Nanobody substitutions at a helix and strand surface of a RelE/ParE family toxin

The surface covered by the nanobody consisted mainly of two helices and an adjoining strand near the N-terminus of a type II toxin-antitoxin system RelE/ParE family toxin from Rhizobium rosettiformans. All structures and changes in binding described here were computational predictions, and none was measured in the laboratory.

Target sequence: MTRPLIIHPDAAGELNDLYDYIAEHSGPDRAWGYVSAIKSFLVDLCAYPERGSLRSSAVDGLRIIGFRRRLSIAFVARDGDVLVLGFFYAGRSIDAALLAQRVNLTEGR

Starting nanobody sequence: EVQLVESGGGLVQAGESLRLSCAASGSISGRDTVGWYRQPPGKQREGVAAIAIVDLLAYAESVKGRFAISKANAKNTVYLQMNSLRPEDTAVYYCKVQRRRTSYWGQGTQVTVSS

Computed backbone of the complex, before any changes:
Amino acid sequence: MTRPLIIHPDAAGELNDLYDYIAEHSGPDRAWGYVSAIKSFLVDLCAYPERGSLRSSAVDGLRIIGFRRRLSIAFVARDGDVLVLGFFYAGRSIDAALLAQRVNLTEGR
Amino acid sequence: EVQLVESGGGLVQAGESLRLSCAASGSISGRDTVGWYRQPPGKQREGVAAIAIVDLLAYAESVKGRFAISKANAKNTVYLQMNSLRPEDTAVYYCKVQRRRTSYWGQGTQVTVSS
């Protein structure tokens, strides 16, 4: 059994924004293909979630993994799920403080 | 144009469950993002749960593990199962469907959780 995939609501908004961006610049068929490929990638990630670069940060267990060179995906593999915390497209910097606000770690003080 | 009608709200005691339904007047597709938002008394509307594009699930941390969003595309209906309700879950709950650049909102259904 793979862990279920969960996305933070703000990350869901970022994914919608990415779809809209690509649809405006390259058309809706390309945009759909790209976000569908992201989904397939995330589903595969849930089977083997110990991938990407583990980051030392305020977010325990934070991992960053690249998708097709232009997208960085921030996530945490937890006992019960894989939580996607953010999508950072086209060279936008990974914001660890933002990601810390999005994760609700037990006793996250 | 998509019309949305919420149902299932009401008054419950803390710890109880409610299931909200949102009936859409047209087909819901995989390109649509569907979700539930809430406006607590005196506060701004906030996101609760969503099924994002390509059917990816999203939840606010305050409801994760207690609430479950689902949809039945054959019935053009979106659901929110709300378990272990708390007084701070008191709000008007709104269904939203986003299609391309247009967002459609329901009229809202009141959920009140007494201690």
């Amino acid at each position: 059994m793979t862990r279920p995939l969960i996305i933070h609501p703000d990350a869901a908004g970022e994914l919608n924004d990415l779809y809209d961006y690509i649809a405006e610049h390259s058309g809706p068929d390309r945009a759909w293909g790209y976000v569908s490929a992201i989904k397939s990638f995330l589903v595969d990630l849930c089977a083997y979630p110990e991938r990407g670069s583990l980051r030392s940060s305020a977010v325990d267990g934070l991992r960053i993994i690249g998708f097709r060179r232009r997208l960085s995906i921030a996530f945490v593999a937890r006992d019960g799920d894989v939580l996607v915390l953010g999508f950072f497209y086209a060279g936008r910097s990974i914001d660890a403080a933002l990601l810390a606000q999005r994760v609700n770690l037990t006793e996250g003080r | 144009e998509v019309q949305l009608v919420e149902s299932g709200g009401g008054l419950v005691q803390a710890g109880e469950s409610l299931r909200l339904s949102c009936a859409a007047s047209g087909s819901i597709s995989g390109r649509d993002t569907v979700g539930w938002y809430r406006q607590p008394p005196g506060k701004q509307r906030e996101g609760v749960a969503a099924i994002a594009i390509v059917d990816l699930l999203a939840y606010a941390e305050s409801v994760k593990g207690r609430f479950a969003i689902s949809k039945a595309n054959a019935k053009n209906t979106v659901y929110l199962q709300m378990n272990s309700l708390r007084p701070e879950d008191t709000a008007v709950y709104y269904c939203k469907v986003q299609r391309r650049r247009t967002s459609y909102w329901g009229q809202g259904t009141q959920v009140t959780v007494s201690s």

Residues were numbered sequentially along each chain, without an antibody numbering scheme. In the starting model, the binder's CDR2 lay along the target strand at Ile7 and reached a hydrophobic patch formed by Leu15, Tyr19, Trp32 and Val35. CDR1 met target Asn16 and Trp32, CDR3 reached Glu24, and framework Lys64 formed a salt bridge with target Asp81. Each mutant was made from the working design, the best obtained up to that point, and was compared with it.

The first mutant, I53G/L56Y/L57R, altered CDR2. Ile53 had packed against target Leu15, Tyr19 and Trp32, Leu56 against Ile7 and Lys39, and Leu57 had shared a backbone hydrogen bond with Ile7. The mutant ranked far lower and could not be placed confidently on the target. Removing a hydrophobic side chain while crowding the strand with larger ones may have been responsible, although the effects could not be separated.

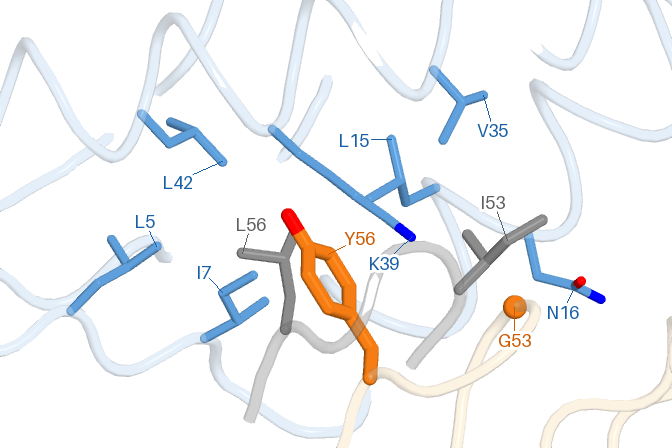
L56Y and I53G near target Ile7, Leu15, Val35 and Lys39, with old side chains in gray, new ones in orange and target residues in blue. In every panel, a dashed line is a polar contact in that particular model; the description keeps to bonds found in a majority of the models.

R101G removed a CDR3 arginine that had packed against target Glu24 and formed a salt bridge with it. This mutant ranked higher and became the working design. Gly101 hydrogen bonded through its backbone to target Asp20. In this setting, a close backbone approach to the helix may have been worth more than the charge pair.

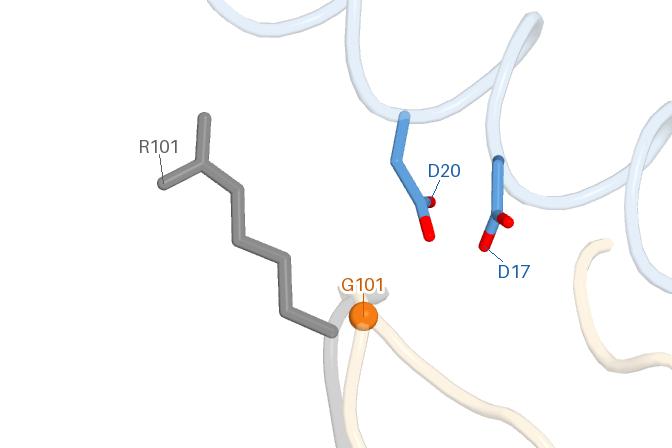
R101G beside target Asp17 and Asp20, with the old binder superposed on the new pose.

L56S put a small polar residue in place of the leucine resting on target Ile7 and Lys39. The ranking fell far lower, and no reliable pose emerged. Serine probably could not cover the nonpolar surface offered by the isoleucine and the hydrocarbon stem of the lysine.

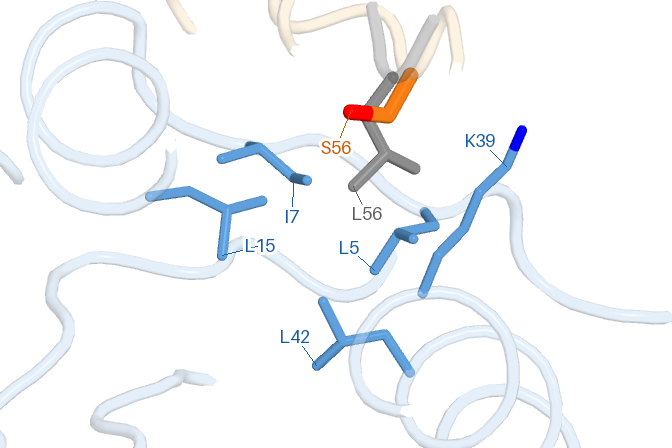
L56S among target Leu5, Ile7, Leu15 and Lys39.

In I53R/L57F, the substituted isoleucine had contacted target Leu15, Tyr19, Trp32 and Val35, whereas the leucine had only grazed Ile7. The pair ranked far lower, leaving the binding geometry uncertain. A charge forced into the hydrophobic patch was a plausible cause, but a contribution from Phe57 could not be excluded.

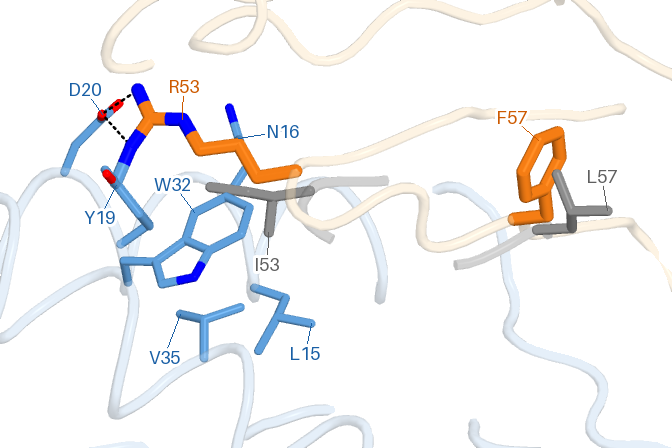
I53R and L57F, shown with target Leu15, Tyr19, Trp32 and Val35.

R100K exchanged one basic residue for another at a CDR3 position in marginal contact with target Asp20. The ranking was essentially unchanged, and the substitution was not kept. Lys100 touched Asp20 just as lightly, consistent with a peripheral position. Elsewhere, binder Ser62 gained packing against target Thr106, and binder Arg31 lost a hydrogen bond to Tyr19.

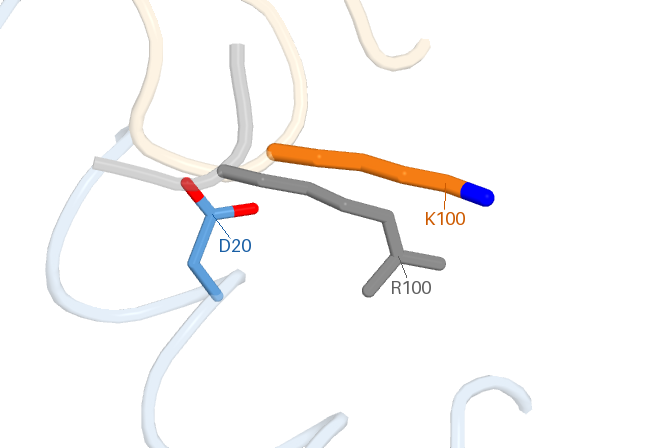
R100K next to target Asp20.

V54L/R99S combined substitutions in CDR2 and CDR3. Val54 had packed on target Trp32, Val35, Ser36 and Lys39, with a backbone hydrogen bond to Lys39, while Arg99 had no persistent target contact. The mutant ranked higher, and both substitutions were carried forward. Leu54 retained the same partners, and Ser99 also stayed clear of the target. Leucine may have fitted the helix surface more closely, or serine may have altered the CDR3 loop, but the contacts did not reveal which mattered.

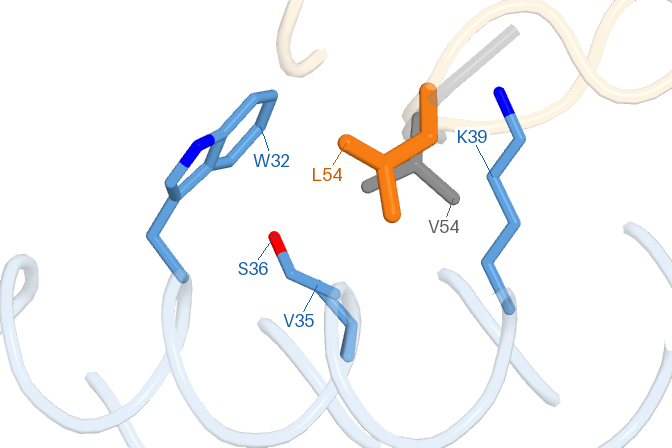
V54L against target Trp32, Val35, Ser36 and Lys39.

R31F/R100Y/G101N involved CDR1 and CDR3. Arg31 had packed on target Tyr19 and Trp32 and hydrogen bonded to Tyr19 and, through its backbone, to Asn16. Arg100 had brushed Asp20, to which the Gly101 backbone was hydrogen bonded. This combination ranked far lower and yielded no dependable model of the complex. Phenylalanine could not reproduce the arginine's side-chain hydrogen bonding, which may have contributed alongside the CDR3 changes.

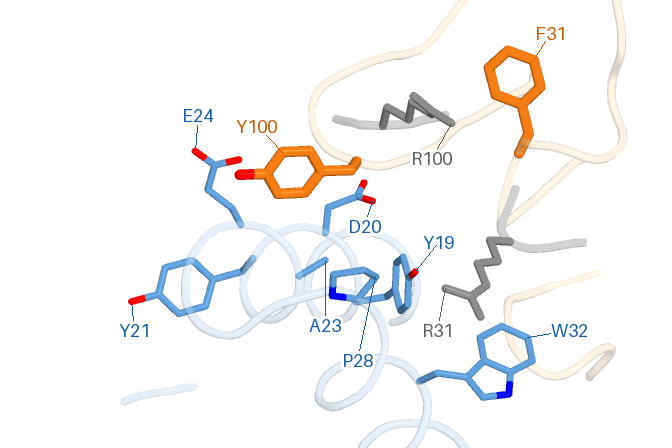
R31F and R100Y near target Tyr19, Asp20, Glu24 and Trp32, with the mutant superposed on the earlier design's pose.

L56I/R100K made conservative changes to the leucine on target Ile7 and Lys39 and to the arginine at the edge of Asp20. It ranked far lower than the working design. Ile56 still reached Lys39 but no longer packed on Ile7, and binder Lys64 lost its salt bridge with Asp81. Lys100 remained peripheral. Since R100K had been neutral in an earlier background, the altered branching at position 56 was the likelier cause.

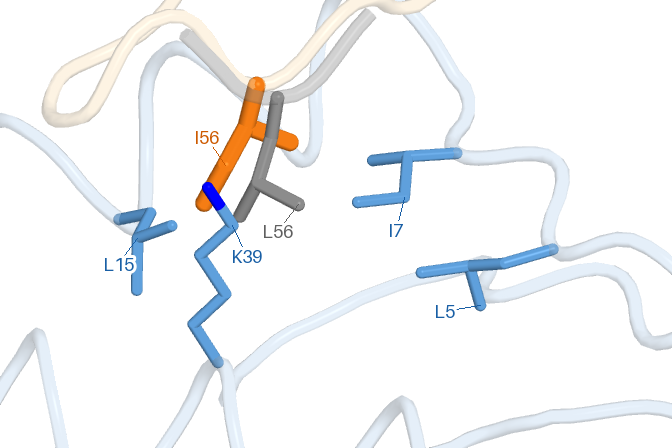
L56I with target Leu5, Ile7, Leu15 and Lys39.

G101R restored the original arginine in place of the glycine whose backbone bonded to target Asp20. The reversion ranked far lower. Arg101 recovered the salt bridge with Glu24, but the bond to Asp20 disappeared. As with R101G, the comparison suggested that the salt bridge alone did not make up for the backbone contact.

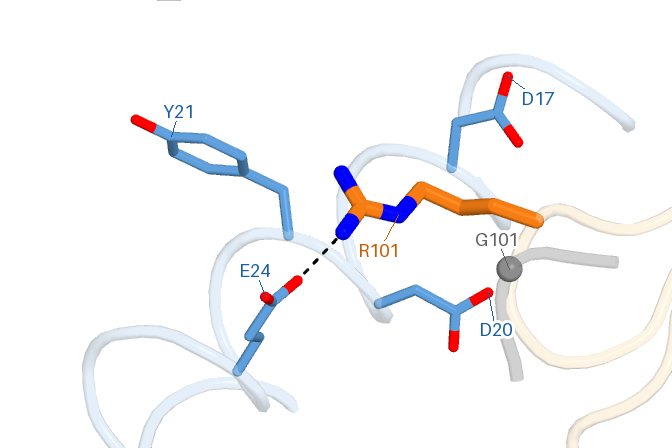
G101R near target Asp17, Asp20, Tyr21 and Glu24.

L54G removed the side chain lying across target Trp32, Val35, Ser36 and Lys39. The mutant ranked about level with the working design, which was retained. Gly54 lost the packing but kept the backbone hydrogen bond to Lys39. Binder Arg31 also lost its backbone bond to target Asn16, and binder Gln98 its packing on Gly13. That these losses cost so little suggested that the backbone at position 54 mattered more than the side chain.

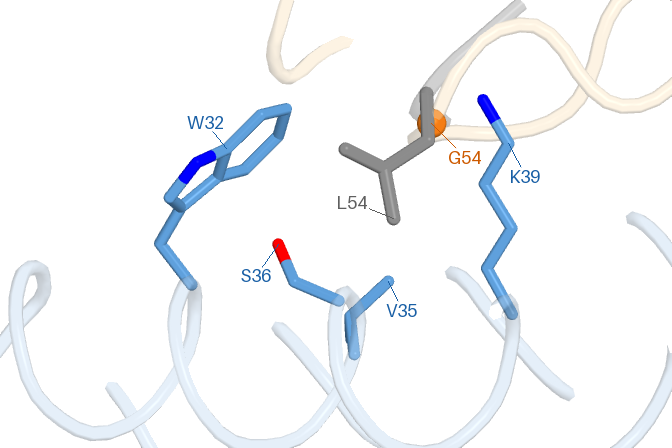
L54G beside target Trp32, Val35, Ser36 and Lys39.

L56I was then examined alone, again replacing the leucine that contacted target Ile7 and Lys39. It ranked lower. The Ile7 packing and the salt bridge from binder Lys64 to Asp81 were lost once more, tying both losses to this substitution. Isoleucine branches nearer the backbone than leucine and probably could not fill the same space. The contacts did not explain why the drop had been larger with R100K present.

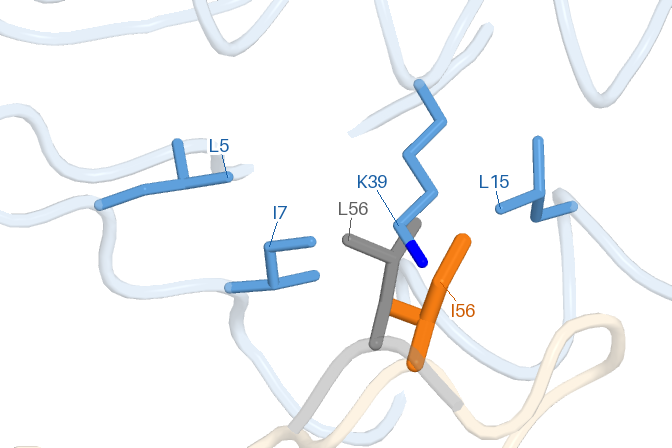
The single substitution L56I near target Ile7, Leu15 and Lys39.

L54F/L56M/A58Q enlarged side chains along CDR2. Leu54 had lain on the target helix from Trp32 to Lys39, Leu56 on Ile7 and Lys39, and Ala58 on Ile7 and Pro9. The result was a far lower ranking, with no well-defined placement on the target. The added bulk may have kept CDR2 from seating against the strand and helix, although no single substitution could be blamed.

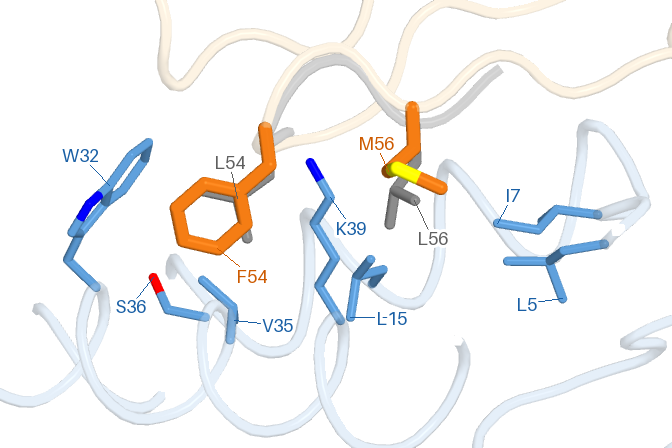
L54F and L56M near target Ile7, Trp32, Val35 and Lys39, with the mutant superposed on the earlier design's pose.

In D32N/L57W/Q98T, the replaced Asp32 and Leu57 had made only slight contact with target Asn16 and Ile7, respectively. Gln98 had packed on target Gly13 and Asn16 and hydrogen bonded to Asp17 and the Gly13 backbone. The mutant ranked far lower, and its pose was unresolved. Threonine may have been too short to maintain the glutamine's hydrogen bonds, and tryptophan may have disturbed CDR2 beside the strand.

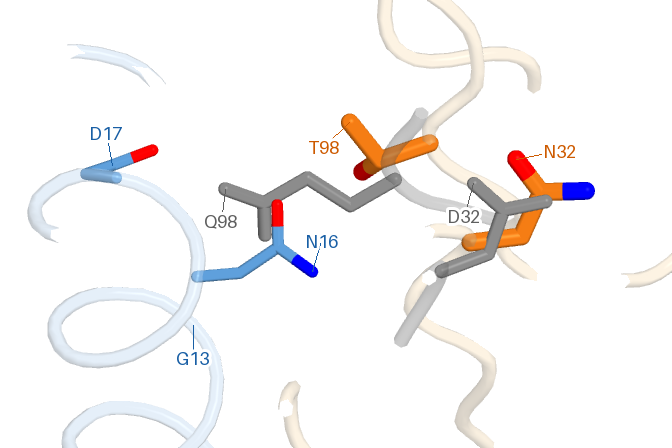
Q98T and D32N near target Gly13, Asn16 and Asp17, with the mutant superposed on the earlier design's pose.

D32N/V34M/G101R paired CDR1 substitutions with the arginine reversion. Asp32 had skimmed target Asn16, Val34 had no steady contact, and Gly101 had supplied the backbone bond to Asp20. This mutant ranked higher and was adopted whole as the working design. Arg101 now kept the backbone bond, packed on Asp20 and also formed the salt bridge with Glu24. Asn32 and Met34 made no new target contacts, but the backbone bond to target Asn16 passed from binder Arg31 to Thr33, and Arg31 gained a hydrogen bond to the backbone of target Pro28. Because G101R alone had ranked far lower, one or both CDR1 substitutions appeared to adjust the loops so that arginine could engage both acidic residues.

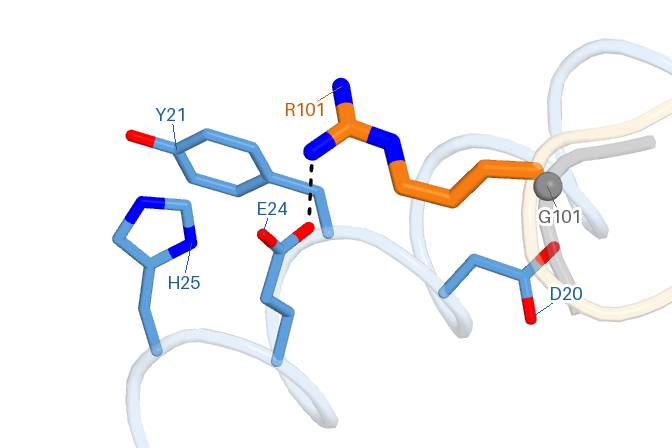
G101R with target Asp20, Tyr21, Glu24 and His25.

R31I replaced the arginine that packed on target Tyr19 and Trp32 and hydrogen bonded to Tyr19 and the Pro28 backbone. The substitution ranked far lower, and the complex could not be modelled with confidence. Like the phenylalanine tried earlier, isoleucine offered nonpolar surface without side-chain hydrogen bonding, suggesting that this site favored arginine's reach and polar tip.

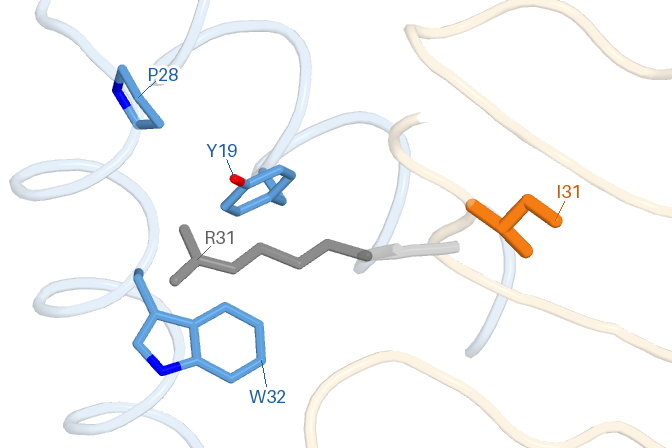
R31I near target Tyr19, Pro28 and Trp32, with the mutant superposed on the earlier design's pose.

L54F introduced an aromatic ring where leucine packed on target Trp32, Val35 and Lys39 and bonded through its backbone to Lys39. It ranked far lower. Phe54 touched the same residues as well as Ser36, but the backbone hydrogen bond was lost, as was the packing of binder Gln98 on target Gly13. Valine, leucine and glycine had all preserved that bond, so the ring probably pushed the backbone out of position.

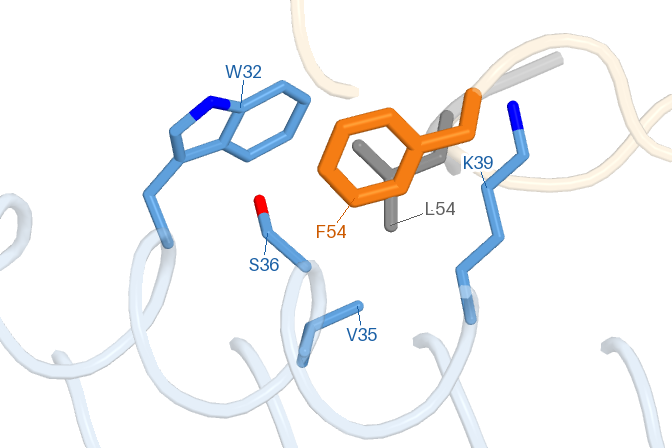
L54F against target Trp32, Val35, Ser36 and Lys39.

The best design overall was the one produced by D32N/V34M/G101R. It differed from the start by D32N/V34M/V54L/R99S, position 101 having returned to arginine. It ranked far higher than the starting nanobody, and its interface was predicted with confidence.

Final nanobody sequence: EVQLVESGGGLVQAGESLRLSCAASGSISGRNTMGWYRQPPGKQREGVAAIAILDLLAYAESVKGRFAISKANAKNTVYLQMNSLRPEDTAVYYCKVQSRRTSYWGQGTQVTVSS

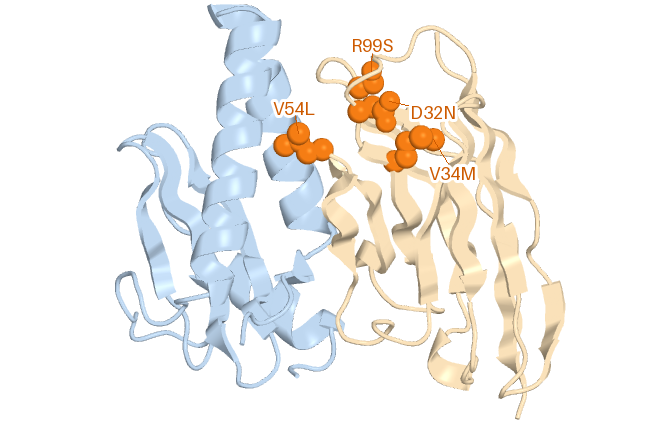
The final complex, with the target in pale blue, the binder in pale orange and side chains differing from the start as orange spheres.

Overall, the predictions favored a closely fitted, aliphatic CDR2. Binder Leu56 on target Ile7 and Lys39 was preferred to both serine and isoleucine. Ile53 occupied the hydrophobic patch around target Leu15, Tyr19 and Val35, although it was only ever replaced in combination. Position 54 needed a residue compact enough to preserve the backbone bond to target Lys39, with leucine or glycine accepted and phenylalanine disfavored. The final model also retained Ala58 against target Ile7 and Pro9, a backbone bond from Tyr59 to Ile7, and framework salt bridges from Glu61 and Lys64 to target Arg78 and Asp81, respectively.

Around this core, the predictions favored hydrogen-bonding side chains: binder Arg31 at target Tyr19, Pro28 and Trp32 and, on less direct evidence, Thr33 and Gln98 at target Asn16 and Asp17. At position 101, the backbone bond to target Asp20 appeared to take priority, and arginine was favored only with the CDR1 substitutions, when it made both that bond and the salt bridge to Glu24. The changes to avoid were added bulk or charge in CDR2, a purely hydrophobic residue at position 31, and side-chain contacts gained at the expense of backbone hydrogen bonds.